Student: The target is an inorganic pyrophosphatase from Actinomycetes: MTSSPDFWRALDQLVDDCPLVVDRPRGMPHPRIAAYVYPLDYGYLDGSHGGDGQGVDVWLGSGGPRVTGVLATVDPFKRDAEVKVLIGCTPDDVRLITEFYAPQPQQFLHVARPTAV

The starting design is a 77-residue minibinder: SEEKRKEVLAIIEAHIAEFSAKEGKPFKDFDLDDVYILFARVVKYFLKNGFSFEAIDILYDYLTKYFPDFAEIFDDQ

A model of the two together, with the target as the first chain:
Amino acid sequence: MTSSPDFWRALDQLVDDCPLVVDRPRGMPHPRIAAYVYPLDYGYLDGSHGGDGQGVDVWLGSGGPRVTGVLATVDPFKRDAEVKVLIGCTPDDVRLITEFYAPQPQQFLHVARPTAV
Amino acid sequence: SEEKRKEVLAIIEAHIAEFSAKEGKPFKDFDLDDVYILFARVVKYFLKNGFSFEAIDILYDYLTKYFPDFAEIFDDQ
């Protein structure tokens, strides 16, 4: 699967224009299910708009402040689909995120940003 | 269809019984973490086996009948 370079540049611009707010830091329990602990900082881009008027969600990894991919999610109960931005997510960070979602009802697809041309 | 609904309910009740046995507690004693974990497992079963999203609605209605506070998990999303 090949992604457009313009898509990734648009995400770069969105991240640049909309400050990241981490409201679920690594180690925080999930607000509704205490057994699920956030493996990485999770938050949103302030000033952007997601499906319900909240900002676009972000996972912040250990690998520095660049967009490294997206996570597409489908919640079959809510009948919604979202795109979550991955900032600085190494392959190990992606594995941790995958394990976080694995016991949850959401389905997901990871799309890695192509490495430099 | 009523035949599919009966099948869905039987699947739900089988998963409840399995979870109850594994956790060593009766269904009435599940906390909201238990109910959410059960919900997620049954949703995944339905997706894997090609059930419609209506089956998930039936599951939600079933669990909220016995655990009304379960509905509140979804109010803020």

Where do they meet?

Tutor: Mostly at target loops. The binder's second helix lies against target Ile33, Tyr36 and the stretch from Ala102 to Gln107. Its third helix meets target Pro76, Phe77 and Arg79, and its fourth reaches target Arg32 and Phe77. All structures and outcomes here are computed predictions, not measurements.

Student: The starting design is our first reference. In the binder's second helix, Lys44 hydrogen-bonds to the backbone of target Ala102 and Gln104. What does Lys44→Trp do?

Tutor: The candidate underperforms in silico and has no reliable placement. Tryptophan probably cannot replace lysine's flexible reach toward backbone carbonyls.

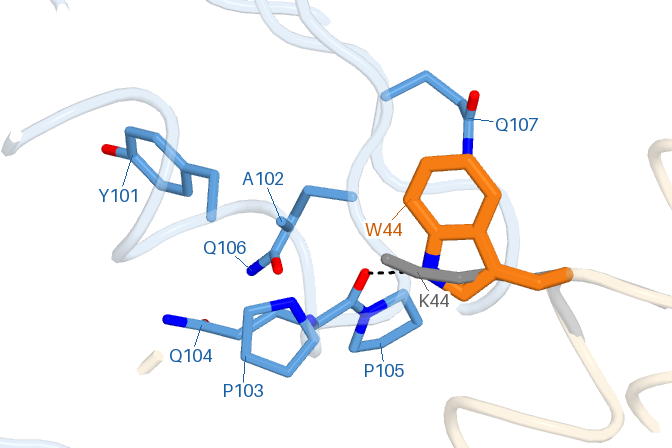
Lys44→Trp beside target Ala102 and Gln104, with the old side chain gray, the new one orange and target residues blue. Here and below, any dashes link polar atoms that lie close in one sampled model; the text follows the consensus of the predictions, so the two can differ.

Student: Ala40, a turn away, rests against target Gln104 and Pro105. What about Ala40→Glu?

Tutor: The calculation strongly disfavors it, and the binder's position becomes uncertain. A spot that fits a methyl group likely has little room for a long, charged side chain.

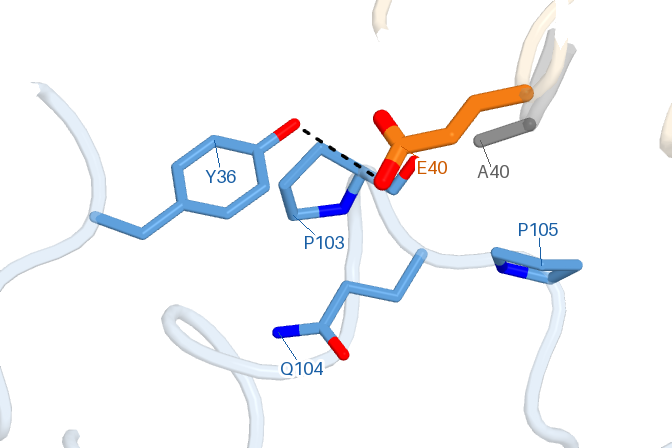
Ala40→Glu beside target Gln104 and Pro105.

Student: And Asp33→Glu + Ile37→Leu + Asp75→Arg? In the second helix, Asp33 contacts target Ile33 and Ile37 grazes target Tyr36. Asp75, in the fourth, has no steady partner.

Tutor: The modelled interface improves, and this becomes the reference. Glu33 keeps its contact, Leu37 meets target Pro103, and binder Tyr36 gains a hydrogen bond to target Gln104. Those gains may outweigh placing Arg75 near the like charge of target Arg32, but no edit is isolated.

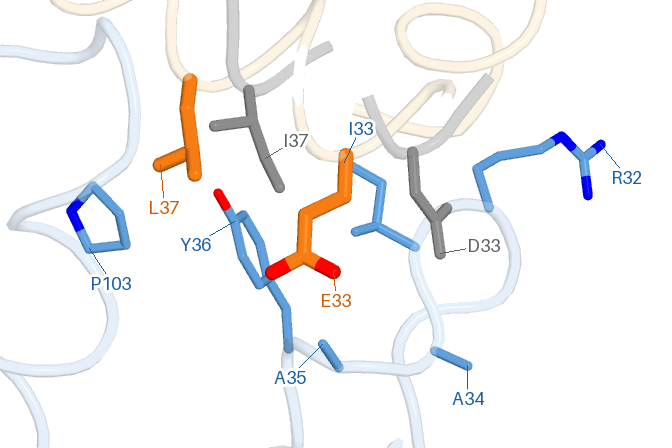
Asp33→Glu + Ile37→Leu with target Ile33, Tyr36 and Pro103.

Student: Besides that hydrogen bond, binder Tyr36 touches target Ile33, Tyr36 and Pro105. Lys44 holds the target backbone, and fourth-helix Ile73 meets target Arg32 and Ile33. How does Tyr36→Phe + Lys44→Thr + Ile73→Asp fare?

Tutor: It is far inferior by the score, with no dependable arrangement. Losing the tyrosine hydroxyl, shortening residue 44 and charging a nonpolar contact could each contribute.

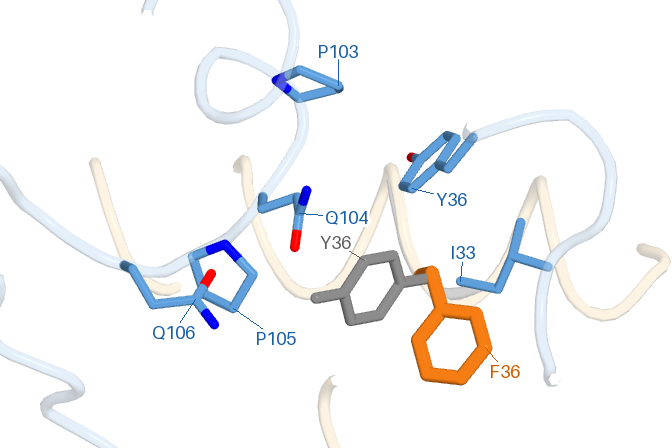
Tyr36→Phe, laid onto the earlier design's pose, with target Ile33, Gln104 and Pro105.

Student: The binder's terminal Gln77 hydrogen-bonds to target His30 and Gln106, and has a backbone hydrogen bond with target Lys78. What about Gln77→Asn?

Tutor: The result is essentially unchanged, so the reference stays. Asn77 only brushes target Arg32, suggesting that those bonds at the chain's end count for little.

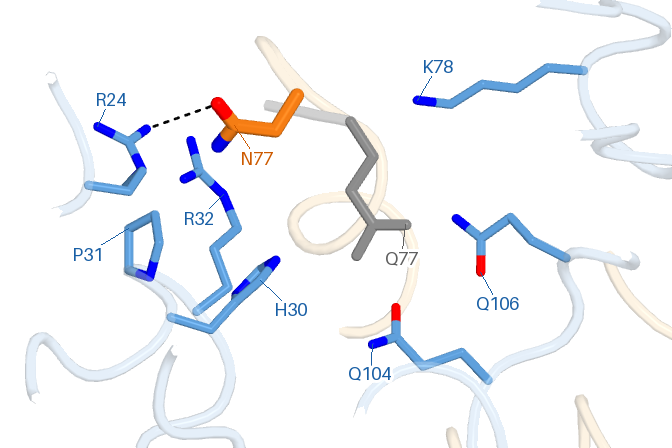
Gln77→Asn with target His30, Arg32, Lys78 and Gln106.

Student: Suppose it comes as Ile16→Val + Phe30→Leu + Ile56→Val + Gln77→Asn. First-helix Ile16 and loop residue Phe30 lack steady target contacts, while third-helix Ile56 touches target Pro76 and Phe77.

Tutor: This candidate outperforms the reference in silico, and all four edits carry forward. Val56 keeps its partners, Asn77 hydrogen-bonds to target Arg32, and Val16 and Leu30 stay off the interface. Binder Val43 gains target Pro76, and Phe53 gains a backbone hydrogen bond with target Arg79, while Leu47 loses target Pro76 and Ile73 loses target Arg32. The smaller side chains may let the helices settle differently, though no single edit earns the credit.

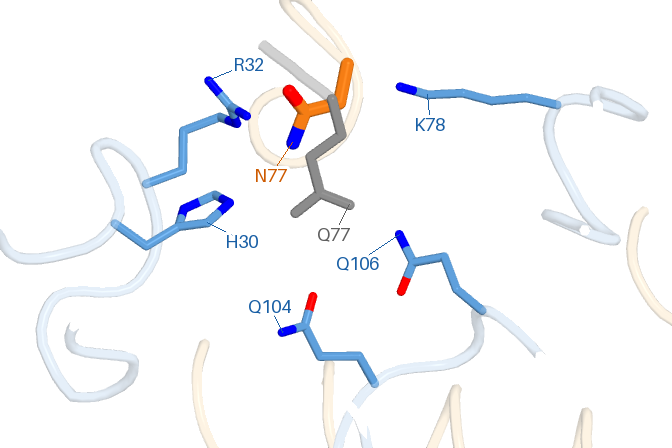
Gln77→Asn with target His30, Arg32 and Lys78.

Student: What of Tyr36→Met + Lys44→Val + Asp76→Asn? Binder Tyr36 and Lys44 both bond to target Gln104, and fourth-helix Asp76 skims target Arg32 and Lys78.

Tutor: The modelled interface deteriorates sharply. Met36 keeps much of the packing but loses target Gln104, Val44 just grazes target Gln107, and Asn76 has no steady partner. Binder Glu33 also loses target Ile33. The missing hydrogen bonds are a plausible cause.

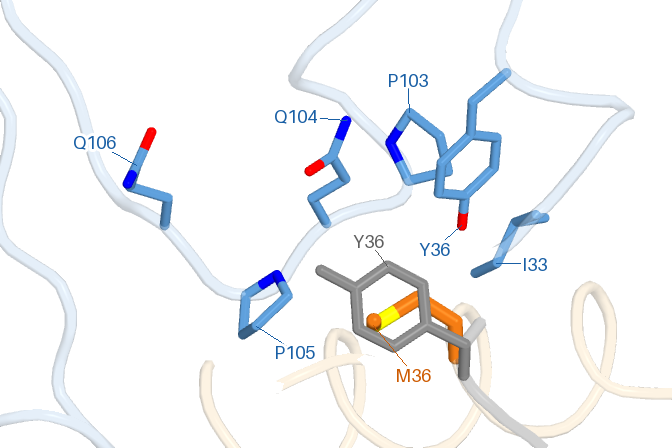
Tyr36→Met with target Ile33, Tyr36, Gln104 and Pro105.

Student: Leu47, in the second helix, leans on target Gln107. What happens with Leu47→Phe?

Tutor: It is disfavored by the calculation. Phe47 adds a contact with target Pro76, but binder Phe39 loses target Phe77. The larger ring may disturb neighboring packing.

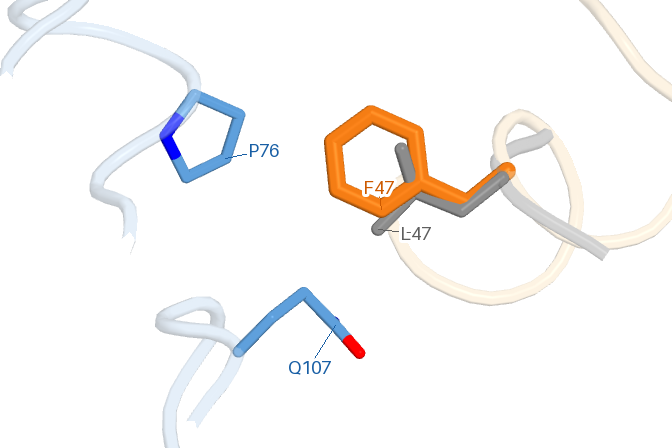
Leu47→Phe with target Pro76 and Gln107.

Student: Consider Phe39→Leu + Lys44→Met + Asp76→Gly. Second-helix Phe39 lies against target Phe77 and Pro105, Lys44 bonds to the target backbone, and Asp76 skims target Arg32 and Lys78.

Tutor: It underperforms badly in silico, leaving the docking uncertain. Methionine's side chain cannot donate lysine's hydrogen bonds, leucine lacks the aromatic face, and glycine may loosen the helix. Any of these could matter.

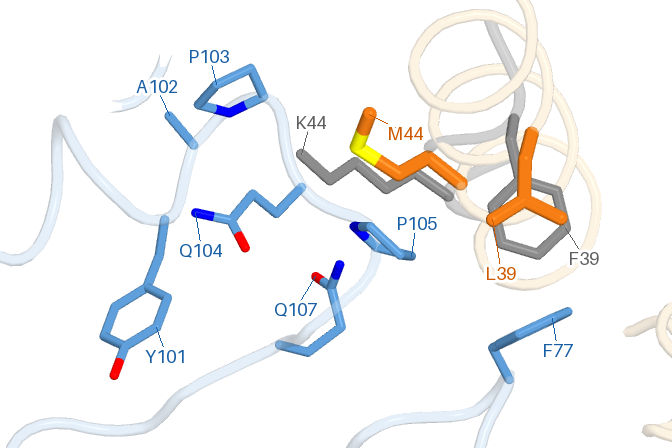
Phe39→Leu + Lys44→Met with target Phe77, Ala102, Gln104 and Pro105.

Student: Phe74, in the fourth helix, also touches target Phe77. With Lys44 and Asp76 starting from those same contacts, how does Lys44→Arg + Phe74→Ala + Asp76→Gln do?

Tutor: By the score it is far inferior. Yet Arg44 keeps the backbone bonds, Ala74 still reaches target Phe77, and Gln76 hydrogen-bonds to target Arg32. Packing shifts elsewhere, with binder Tyr36, Leu37 and Val56 no longer resting against target Gln104, Pro103 and Pro76, respectively. That shift or the missing ring may be responsible, but the contacts do not settle it.

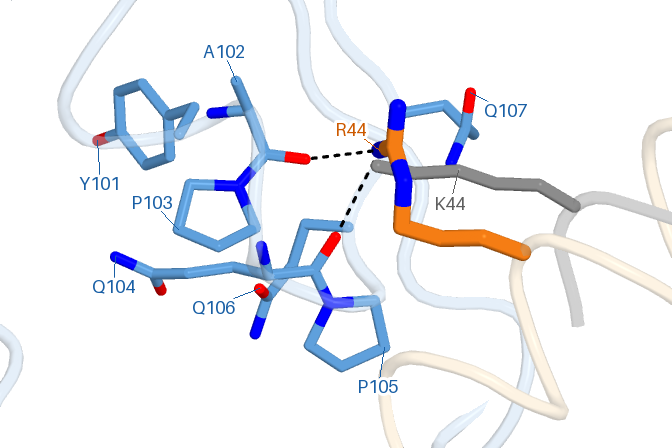
Lys44→Arg with target Ala102 and Gln104.

Student: Back at the leucine beside target Gln107, what does Leu47→Ala do?

Tutor: The modelled interface deteriorates, although Ala47 still touches target Gln107. Since phenylalanine also falls short, leucine's intermediate size may fit best.

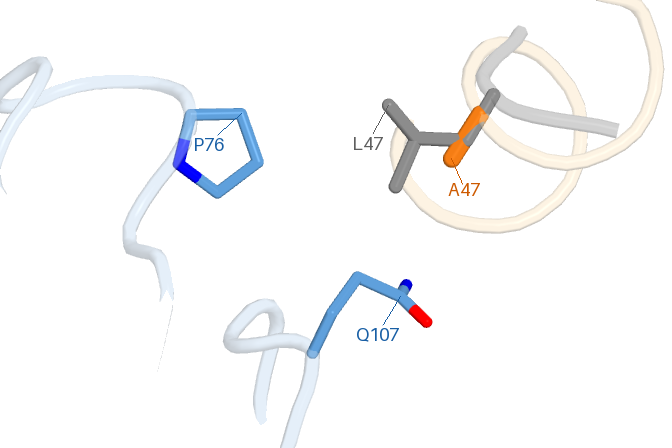
Leu47→Ala with target Pro76 and Gln107.

Student: And Glu33→Arg + Lys44→Tyr + Asp76→Glu? Glu33 touches target Ile33, Lys44 bonds to target Ala102 and Gln104, and Asp76 lies near target Arg32.

Tutor: The calculation heavily disfavors it, and no trustworthy placement emerges. Losing lysine is a likely contributor, though the other edits cannot be cleared.

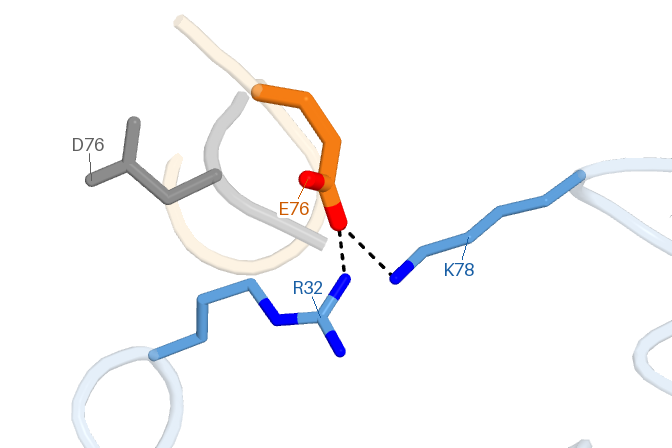
Asp76→Glu with target Arg32 and Lys78.

Student: In the reference, Ile73 sits against target Ile33. What about Ile73→Phe?

Tutor: It is inferior by the score. Phe73 makes only glancing contact with target Ile33, so the flat ring seems to fit less well than the branched chain.

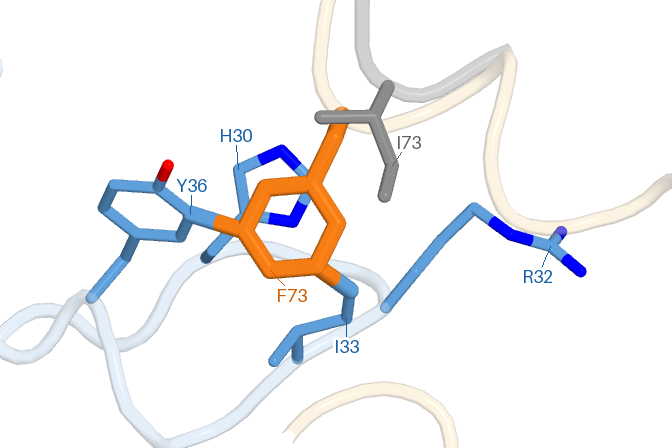
Ile73→Phe with target Arg32 and Ile33.

Student: Take Lys44→Asn + Phe53→Ala + Val56→Ala + Ile73→Leu. Third-helix Phe53 and Val56 together cover target Pro76, Phe77 and Arg79, while Lys44 holds the target backbone and Ile73 meets target Ile33.

Tutor: This underperforms by a wide margin in silico, without a settled position. Stripping nonpolar surface while shortening residue 44 probably undermines both patches.

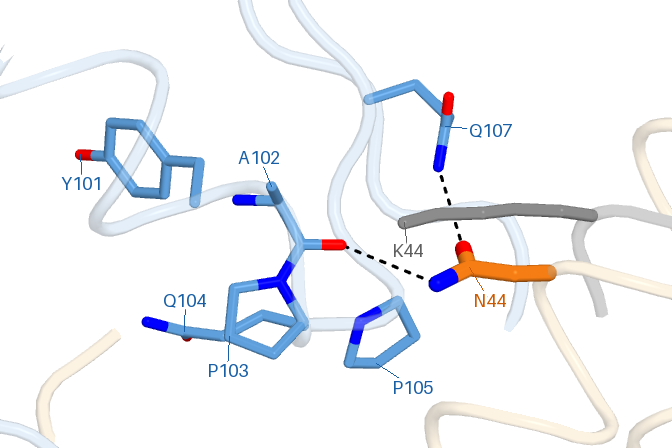
Lys44→Asn with target Ala102 and Gln104.

Student: How about Glu33→Asp + Phe39→His + Glu72→Pro + Asp76→Ser? Glu33 meets target Ile33, Phe39 meets target Phe77 and Pro105, and Glu72 and Asp76 lightly touch target Arg32.

Tutor: It is strongly disfavored by the calculation, and its placement is unreliable. Histidine makes a nonpolar contact more polar, proline may distort the fourth helix, and acidic groups near the arginine disappear. Their effects cannot be separated.

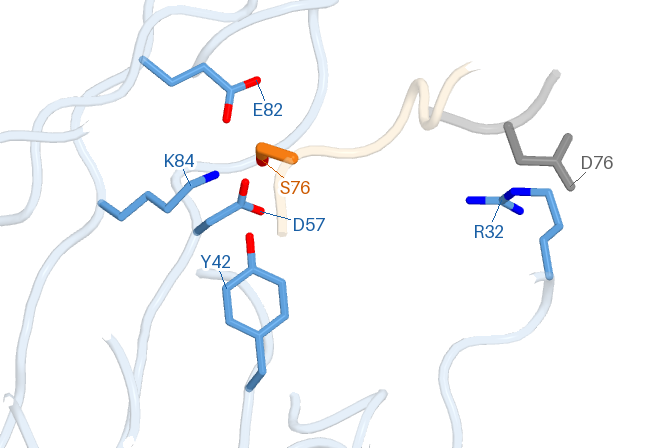
Asp76→Ser, laid onto the earlier design's pose, with target residues including Arg32.

Student: Tyr60, in the third helix, rests against target Phe77. What does Tyr60→Ala do?

Tutor: It is superior by the score and becomes the reference. Ala60 still touches target Phe77. Binder Glu72 gains a salt bridge with target Arg32, Ile73 regains that arginine, and Phe74 reaches target Lys78, while Val43 loses target Pro105 and Val56 loses target Phe77. Removing the bulky ring may let the fourth helix settle closer.

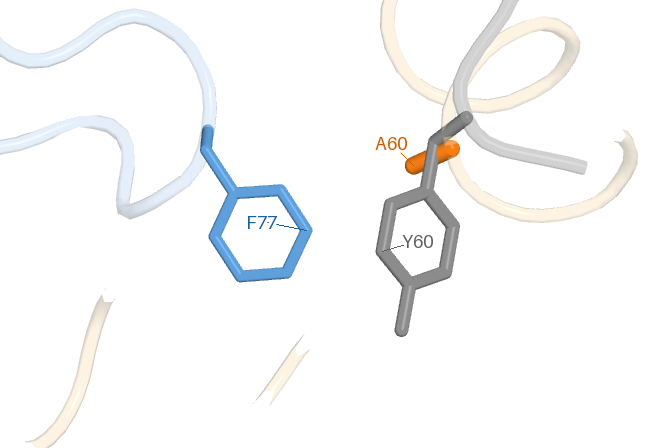
Tyr60→Ala with target Phe77.

Student: Which design is best overall?

Tutor: That one, which far outperforms the start in silico and has a confidently predicted interface. It carries Ile16→Val + Phe30→Leu + Asp33→Glu + Ile37→Leu + Ile56→Val + Tyr60→Ala + Asp75→Arg + Gln77→Asn.

Its sequence is: SEEKRKEVLAIIEAHVAEFSAKEGKPFKDLDLEDVYLLFARVVKYFLKNGFSFEAVDILADYLTKYFPDFAEIFRDN

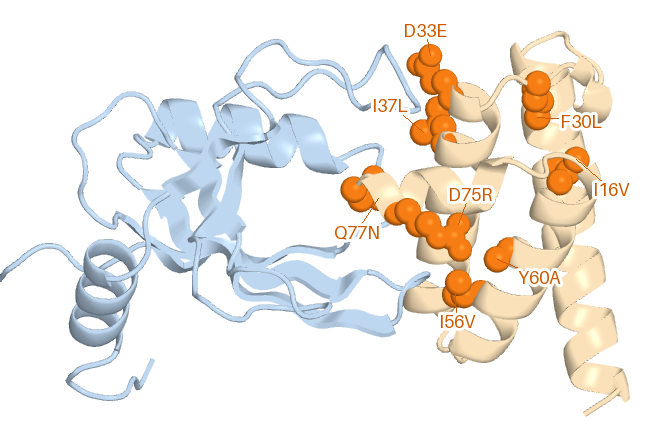
The final complex, with the target pale blue, the binder pale orange and side chains that differ from the start as orange spheres.

Student: So what does this target want from a binder?

Tutor: The predictions favor a second helix fitted closely to target Ala102 through Gln107, with a small Ala40, a medium nonpolar Leu47, and Lys44 donating hydrogen bonds to the backbone. Every candidate replacing that lysine falls behind, though only tryptophan is tried alone. Single edits also support a small residue at binder position 60, beside target Phe77, and isoleucine over phenylalanine at 73.

With less direct support, they favor binder Tyr36 bonding to target Gln104, Leu37 against target Pro103, and nonpolar Phe39, Phe53, Val56 and Phe74 around target Pro76 and Phe77. Acidic side chains complete the model, with Asp57 pairing with target Arg79, and Glu72 and Asp76 with target Arg32. The predictions argue against glutamate at binder position 40, alanine at 47, and bulky rings at 44, 47, 60 and 73.